The target is the ribosomal silencing factor RsfS from Bacillota.

Target sequence: MEIREVILKAISEKKGYDIKDYDTTSLTPFMDHMIIASTNNTRQNYSICQNIKDRLRENGYKLDFKVEGDADSRWLLIDLKDIVVHLFVREERQVYQMDRLYADVPVETYDL

Starting nanobody, numbered sequentially along the chain: EVQLVESGGGLVQAGGSLRLSCVASGIPVSLTLMAWYRQPPGNERDWVATILTDRIKYADSVKGRFTVSRDNAKNTLYLQMNSLEPEDTATYYCWDLLNNIWGQGTLVTVSS

Folding the sequences together gives this model.
């Protein structure tokens, strides 16, 4: 399973929602995709973060898994080099406006 | 509201050093891709450097002379510029990819 699909499934398994996957290759050479998902609380944020780590390991990926934030954070950033994941508790809403800021950037929405 | 404010620009002789600051409000600098750009007089903006988490990438023209760092407690991004050359003369901007926000810029002039 491709790394991006593993990540998206891991988010959905723990009930992350409003999942968007931006192709950021035109914006920066630093990453190819930025995945953004919403959660209901910090516990869910952290659970999703851990599930991503577990599913990547189970699928044979040996990546440096860098996280900005902790179990109490309302906003977690997961840096997987070519893919960056943002997990937001819903009330941390500034990121919801990104769709309007980058209208020309390809985006896929996942309703799982 | 996200705001970025650059400072620390000025007049310096070739071979000298300057440190630029980018103070952010409304977003933690550790949770977004931040970049330095510069605009030489009469020219387009050129990429200088990018930082995300602990990963940093530099333009070839500044490698070994410029260093990016971050102080999360002060929510500030820095650009340490050493061995300055007249071609480094530009207005320097910081950029936040997540919100697509630029600062107002700080002018650096390098005299020969």
């Amino acid at each position: 399973m491709e790394i991006r699909e593993v990540i998206l499934k891991a988010i959905s398994e723990k009930k992350g929602y409003d999942i968007k996957d931006y192709d950021t290759t035109s914006l920066t050479p630093f990453m190819d995709h930025m995945i953004i998902a919403s959660t209901n609380n910090t516990r869910q944020n952290y659970s999703i973060c851990q599930n991503i780590k577990d599913r990547l390991r189970e699928n044979g990926y040996k990546l440096d898994f860098k996280v900005e934030g902790d179990a109490d954070s309302r906003w977690l950033l997961i840096d997987l080099k070519d893919i960056v994941v943002h997990l937001f508790v819903r009330e941390e809403r500034q990121v919801y406006q990104m769709d309007r800021l980058y209208a020309d950037v390809p985006v896929e929405t996942y309703d799982l | 509201e996200v705001q970025l404010v650059e400072s620390g620009g000025g007049l310096v002789q070739a071979g000298g050093s300057l440190r630029l600051s980018c103070v952010a409000s409304g977003i933690p600098v550790s949770l977004t891709l931040m970049a330095w750009y510069r605009q030489p007089p009469g020219n387009e903006r050129d990429w200088v450097a990018t930082i995300l988490t602990d990963r940093i990438k530099y333009a070839d023209s500044v490698k070994g002379r410029f260093t990016v760092s971050r102080d999360n407690a002060k929510n500030t991004l820095y650009l340490q510029m050493n061995s300055l050359e007249p071609e480094d003369t530009a207005t320097y901007y910081c950029w936040d990819l997540l919100n697509n926000i630029w600062g107002q810029g700080t002018l650096v002039t390098v005299s020969s």

Every structure and binding effect described here is a computed prediction rather than a measurement.

## Candidate 1

Q: Are p.Ile27Lys, p.Thr32Asp and p.Leu97Gln predicted to strengthen or weaken the complex?

A: Weaken it, greatly. The binder's Leu97, in CDR3, rests against target Thr28, Met31 and Met34 and hydrogen-bonds through its backbone to Tyr102. Gln97 loses these contacts, plausibly because an amide suits greasy methionines poorly. In CDR1, Lys27 still meets target Trp75 and Asp32 only grazes the surface. Any of the three mutations could contribute.

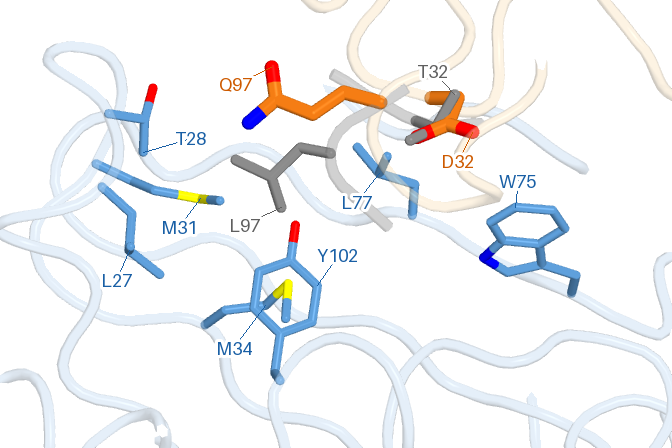
Binder p.Leu97Gln and p.Thr32Asp near target Met31, Met34 and Trp75, with old side chains gray, new ones orange and target residues blue. Only one of the repeated predictions is pictured each time, with dashes for its possible hydrogen bonds; the text follows the consensus of the predictions, so the two can differ.

## Candidate 2

Q: Is the nanobody expected to bind better with p.Val29Ile, p.Thr53Ser and p.Asn99Leu?

A: No, about the same. Binder position 29 makes no lasting contact either way. In CDR2, Ser53 trades threonine's hydrogen bond with target Asp79 for one with Glu68. In CDR3, Leu99 gains contact with target Tyr96 and Leu101, but neighbouring Asn100 leaves Tyr102. Gains and losses may cancel, and the starting design stays.

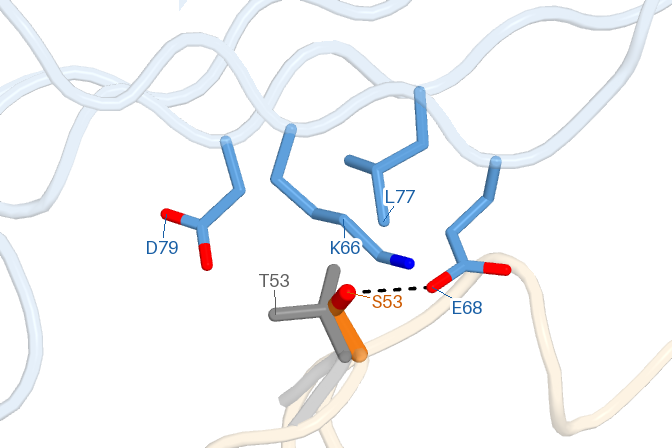
Binder p.Thr53Ser near target Glu68 and Asp79.

## Candidate 3

Q: Could you check whether p.Ile27Leu, p.Pro28Ile and p.Leu97Ile give the target a stronger predicted partner?

A: No, a weaker one. Binder positions 27 and 28 both loosen their hold on target Trp75, and Ile97 loses leucine's contacts with Thr28, Met31, Met34 and Tyr102. All the new residues are hydrophobic, so shape probably matters as well as greasiness.

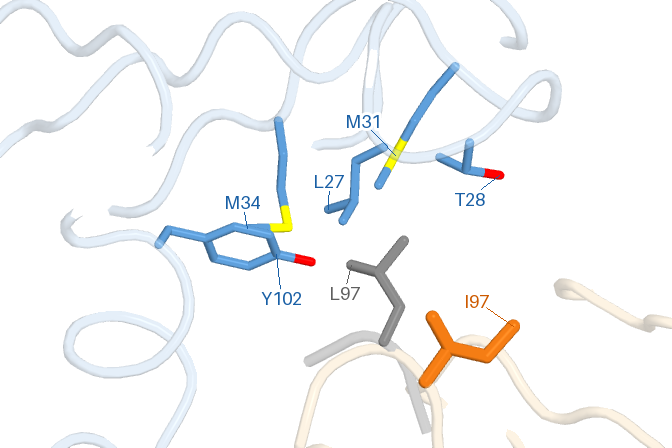
Binder p.Leu97Ile near target Thr28, Met31, Met34 and Tyr102.

## Candidate 4

Q: True or false: p.Asn100Asp would boost predicted affinity.

A: False; it goes down. The binder's Asn100 lies against target Tyr102, whereas Asp100 finds no stable partner. The two are similar in shape, which suggests that a negative charge is less comfortable than a neutral amide beside this ring.

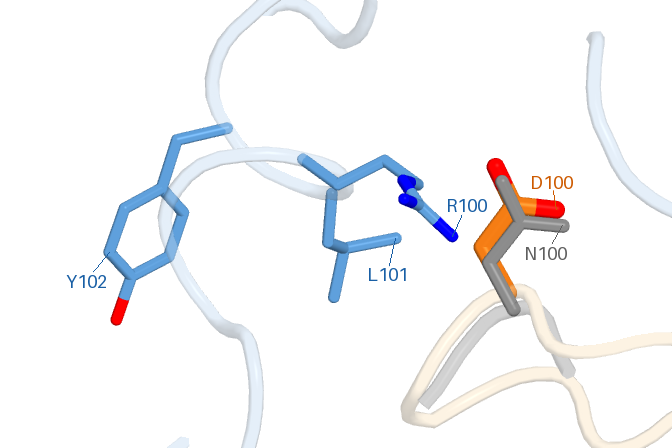
Binder p.Asn100Asp near target Arg100, Leu101 and Tyr102.

## Candidate 5

Q: Do p.Asp54Gln, p.Lys57Arg and p.Asn99Arg strengthen or weaken the modelled complex?

A: Weaken it. Gln54 removes a like-charge encounter with target Asp79, while Arg57 and Arg99 add hydrogen bonds to the backbones of target Pro29 and Tyr96. However, binder Leu97 slips off target Met31, and binder Leu98 off Trp75. The new polar contacts may not repay the lost hydrophobic ones.

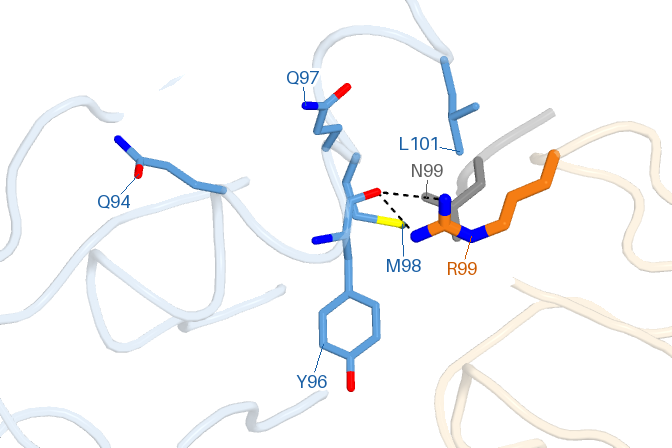
Binder p.Asn99Arg near target Tyr96 and Leu101.

## Candidate 6

Q: Is binding predicted to be better with p.Leu31Ile and p.Thr50Trp?

A: Yes, better. In CDR1, Ile31 keeps leucine's contacts with target Glu68 and Trp75. In CDR2, Thr50 reaches only target Phe30, but the broad ring of Trp50 covers Thr28, Pro29 and Phe30, and the binder's framework Trp47 now meets Pro29 too. Wider coverage of this loop is a likely explanation, though neither mutation is tested alone. Both carry forward into the best design so far.

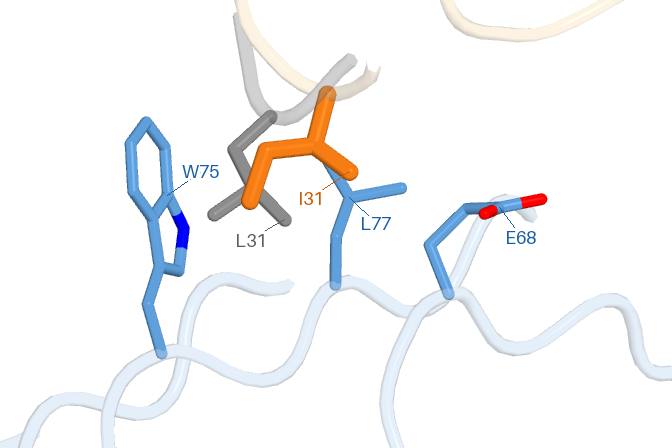
Binder p.Leu31Ile near target Glu68, Trp75 and Leu77.

## Candidate 7

Q: Would p.Ile31Ala and p.Leu97Ile make a stronger predicted partner than the best design so far?

A: No, a much weaker one. Small Ala31 still touches target Trp75 but no longer reaches Glu68. Ile97 retains the backbone hydrogen bond to target Tyr102 while giving up Leu27, Thr28, Met34 and Met98. Isoleucine branches closer to the backbone than leucine and may fit this hydrophobic patch less well.

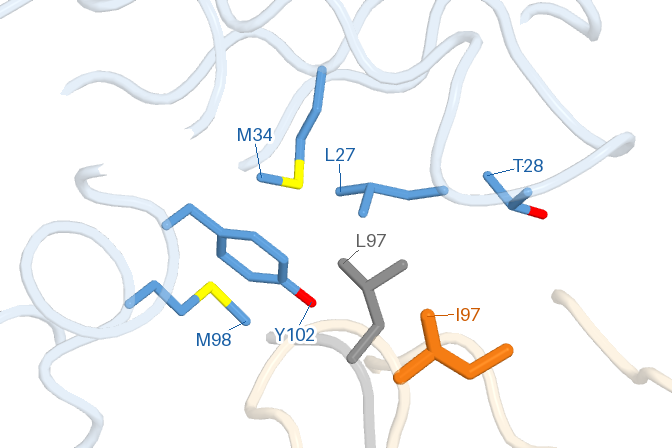
Binder p.Leu97Ile near target Leu27, Thr28, Met34 and Met98.

## Candidate 8

Q: True or false: p.Ile27Phe, p.Leu52Tyr and p.Arg55Gln would raise computed affinity.

A: False; it falls sharply, and the nanobody cannot be placed reliably. Beforehand, binder Ile27 merely brushes the target, while Leu52 nestles among target Phe30, Leu77, Asp79 and Val84. Binder Arg55 forms a salt bridge with target Asp79 and hydrogen bonds to the backbones of Phe30 and Lys81. Tyrosine may crowd its site, and glutamine cannot make a salt bridge, but their effects cannot be separated.

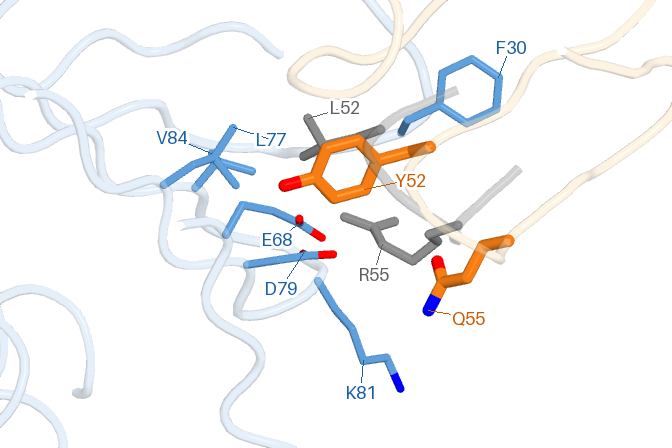
Binder p.Leu52Tyr and p.Arg55Gln near target Phe30, Leu77, Asp79 and Lys81.

## Candidate 9

Q: Does p.Asn99Leu alone strengthen or weaken the predicted complex?

A: Weakens it, greatly. Leu99 keeps asparagine's contact with target Tyr96 and adds Leu101, so the local contacts do not explain the drop. Farther away, binder Leu33 and Trp47 lose target Met31 and Pro29, and binder Arg55 loses its hydrogen bond to Phe30. The interface may have shifted as a whole.

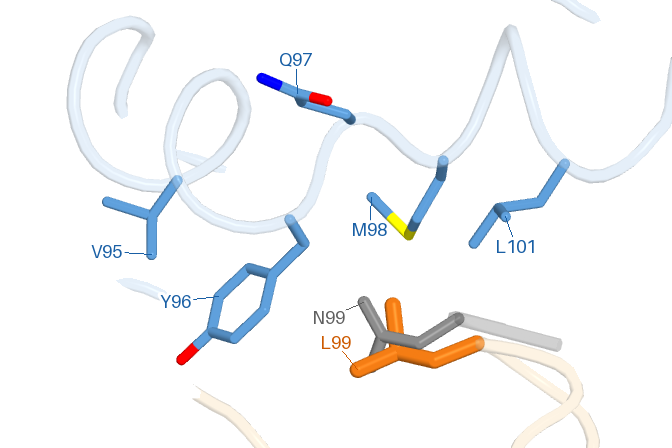
Binder p.Asn99Leu near target Tyr96 and Leu101.

## Candidate 10

Q: Should we expect better binding with p.Leu97Phe?

A: No, worse. Phe97 keeps target Leu27, Thr28 and Met34 and reaches Thr24 and Met31, but loses Met98 and the backbone hydrogen bond to Tyr102. Binder Ile31 also leaves target Glu68. The larger ring perhaps displaces CDR3, a reminder that touching more residues need not mean fitting better.

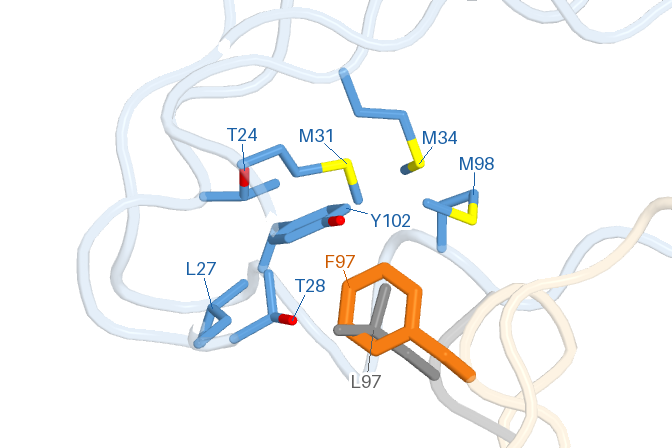
Binder p.Leu97Phe near target Thr24, Leu27, Met31, Met34 and Tyr102.

## Candidate 11

Q: Can you tell me whether p.Ile31Thr gives the target a stronger predicted partner?

A: No, a far weaker one, with no dependable binding arrangement. The binder's Ile31 sits against target Glu68 and Trp75. Threonine has the same branching but is smaller and polar, so this position appears to need hydrophobic bulk beside the tryptophan ring.

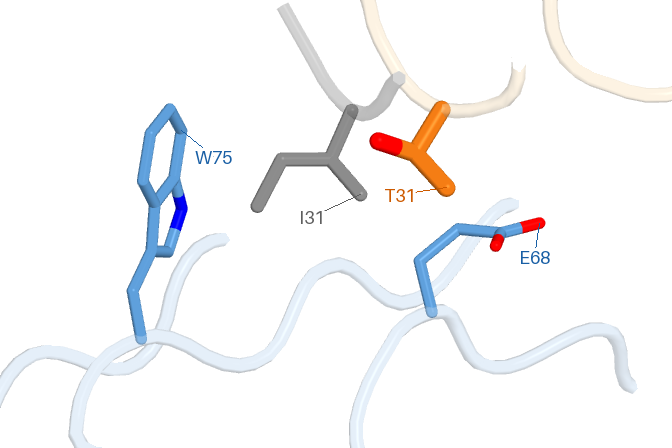
Binder p.Ile31Thr near target Glu68 and Trp75.

## Candidate 12

Q: True or false: p.Ile31Leu, p.Thr32His and p.Asn99Leu would boost modelled affinity.

A: True, it goes up. The restored Leu31 touches target Leu77 as well as Glu68 and Trp75. Where Thr32 only skims target Trp75, His32 lies against both Trp75 and Tyr96 and hydrogen-bonds to the latter, as suits a ring with polar nitrogens. Leu99 stays on target Tyr96. Since p.Asn99Leu fares badly alone, its effect may depend on its companions, or they may outweigh it. All three carry forward.

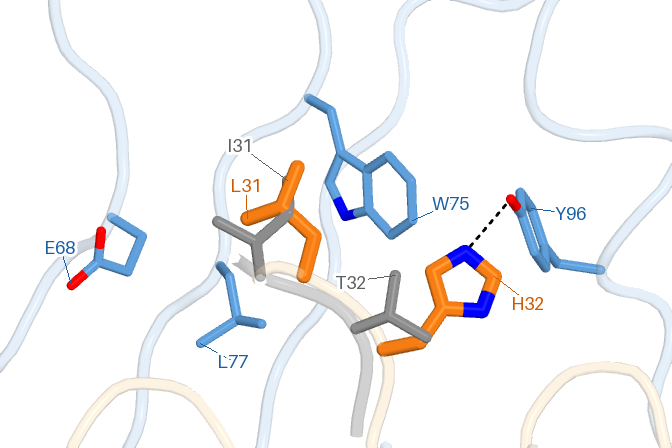
Binder p.Ile31Leu and p.Thr32His near target Glu68, Trp75, Leu77 and Tyr96.

## Candidate 13

Q: Are p.Arg55Tyr and p.Leu99Asp expected to strengthen or weaken the complex?

A: Weaken it severely, leaving the nanobody's placement uncertain. Tyr55 lacks the positive charge that pairs with target Asp79, and Asp99 puts a carboxylate where leucine meets target Tyr96. Either could be responsible.

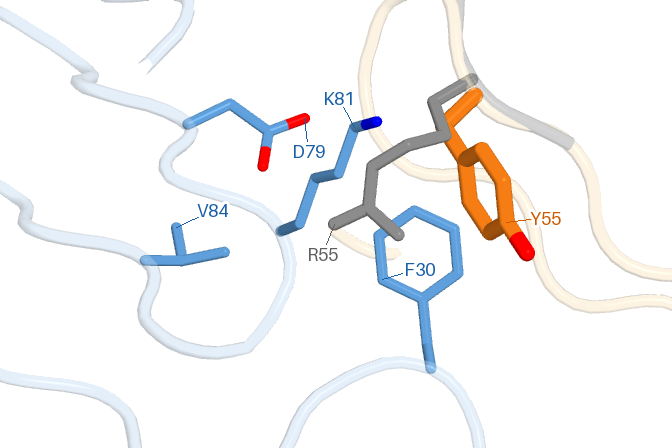
Binder p.Arg55Tyr, laid onto the earlier design's pose, near target Phe30, Asp79 and Lys81.

## Candidate 14

Q: Does the nanobody bind better, by prediction, with p.Leu31Ile, p.Leu52Ala and p.Arg55Lys?

A: No, far worse, and no trustworthy complex emerges. Ile31 has been tolerated before, which points toward the CDR2 mutations. Ala52 is probably too short to replace leucine against target Phe30, Leu77 and Val84. Lys55 keeps the charge but lacks arginine's flat group of hydrogen-bond donors.

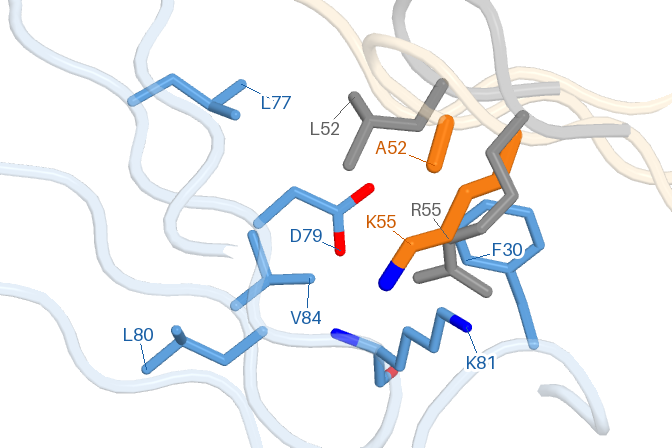
Binder p.Arg55Lys and p.Leu52Ala, laid onto the earlier design's pose, near target Phe30, Leu77, Asp79 and Val84.

## Candidate 15

Q: Could you check whether p.Arg55Phe and p.Leu99Arg yield a stronger partner in the prediction?

A: No, a much weaker one, whose position on the target is unresolved. Phe55 can supply neither the salt bridge to target Asp79 nor arginine's side-chain hydrogen bonds, while Arg99 brings a charge beside target Tyr96. Losing Arg55 is a recurring suspect, although it never changes alone.

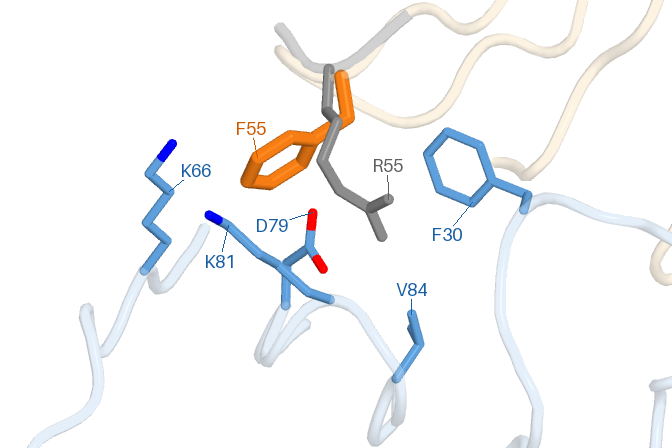
Binder p.Arg55Phe, laid onto the earlier design's pose, near target Phe30, Asp79 and Lys81.

## Candidate 16

Q: True or false: p.Thr53Val would increase predicted affinity.

A: True, it goes up. In the best design so far, Thr53 touches target Glu68 and Leu77 without hydrogen-bonding to them, so valine replaces an apparently idle hydroxyl with a methyl group. Val53 keeps Glu68, and neighbouring Asp54 gains a salt bridge with target Lys66. That may help, though other contacts are lost and the explanation is tentative. The mutation is kept.

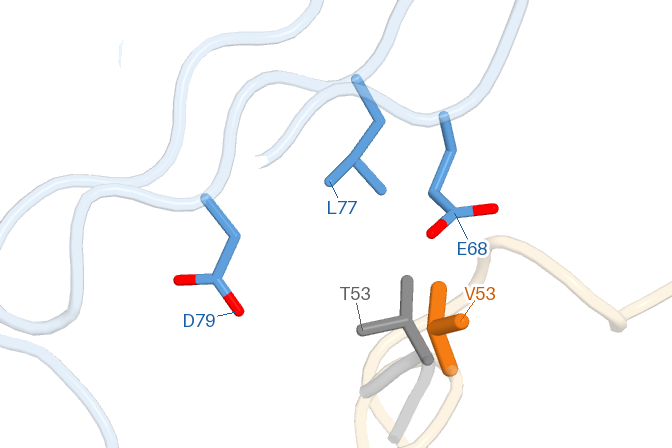
Binder p.Thr53Val near target Glu68, Leu77 and Asp79.

## What the predictions favor

Candidate 16 is the best design overall, with a confidently modelled interface and far better predicted binding than the start. It carries p.Thr32His, p.Thr50Trp, p.Thr53Val and p.Asn99Leu.

Final sequence: EVQLVESGGGLVQAGGSLRLSCVASGIPVSLHLMAWYRQPPGNERDWVAWILVDRIKYADSVKGRFTVSRDNAKNTLYLQMNSLEPEDTATYYCWDLLLNIWGQGTLVTVSS

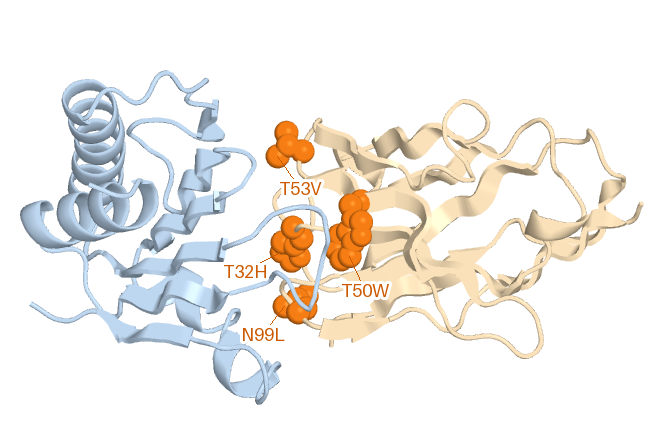
The final complex, with the target pale blue, the binder pale orange and side chains that differ from the start as orange spheres.

The predictions favor hydrophobic coverage secured by a few polar contacts. In CDR1, they prefer leucine or isoleucine at position 31 against target Trp75, with His32 spanning Trp75 and Tyr96. In CDR2, they favor a large ring at 50 over the target's Thr28 to Phe30 loop, Leu52 against Phe30, Leu77 and Val84, and a small nonpolar side chain at 53. Binder Asp54 and Arg55 supply opposite charges for target Lys66 and Asp79. In CDR3, leucine is the preferred residue at 97, beside target Leu27 and Thr28, while the unchanged Leu98 covers Met34, Trp75 and Tyr96, and neutral Asn100 meets Tyr102.

The predictions argue against small or polar residues at binder position 31, a negative charge at 100 and reshaping Leu97. Replacing Leu52 or Arg55 also looks risky, though that evidence comes only from combined mutations. Leucine at 99 is favored only alongside Leu31 and His32, so it should not be assumed to help elsewhere.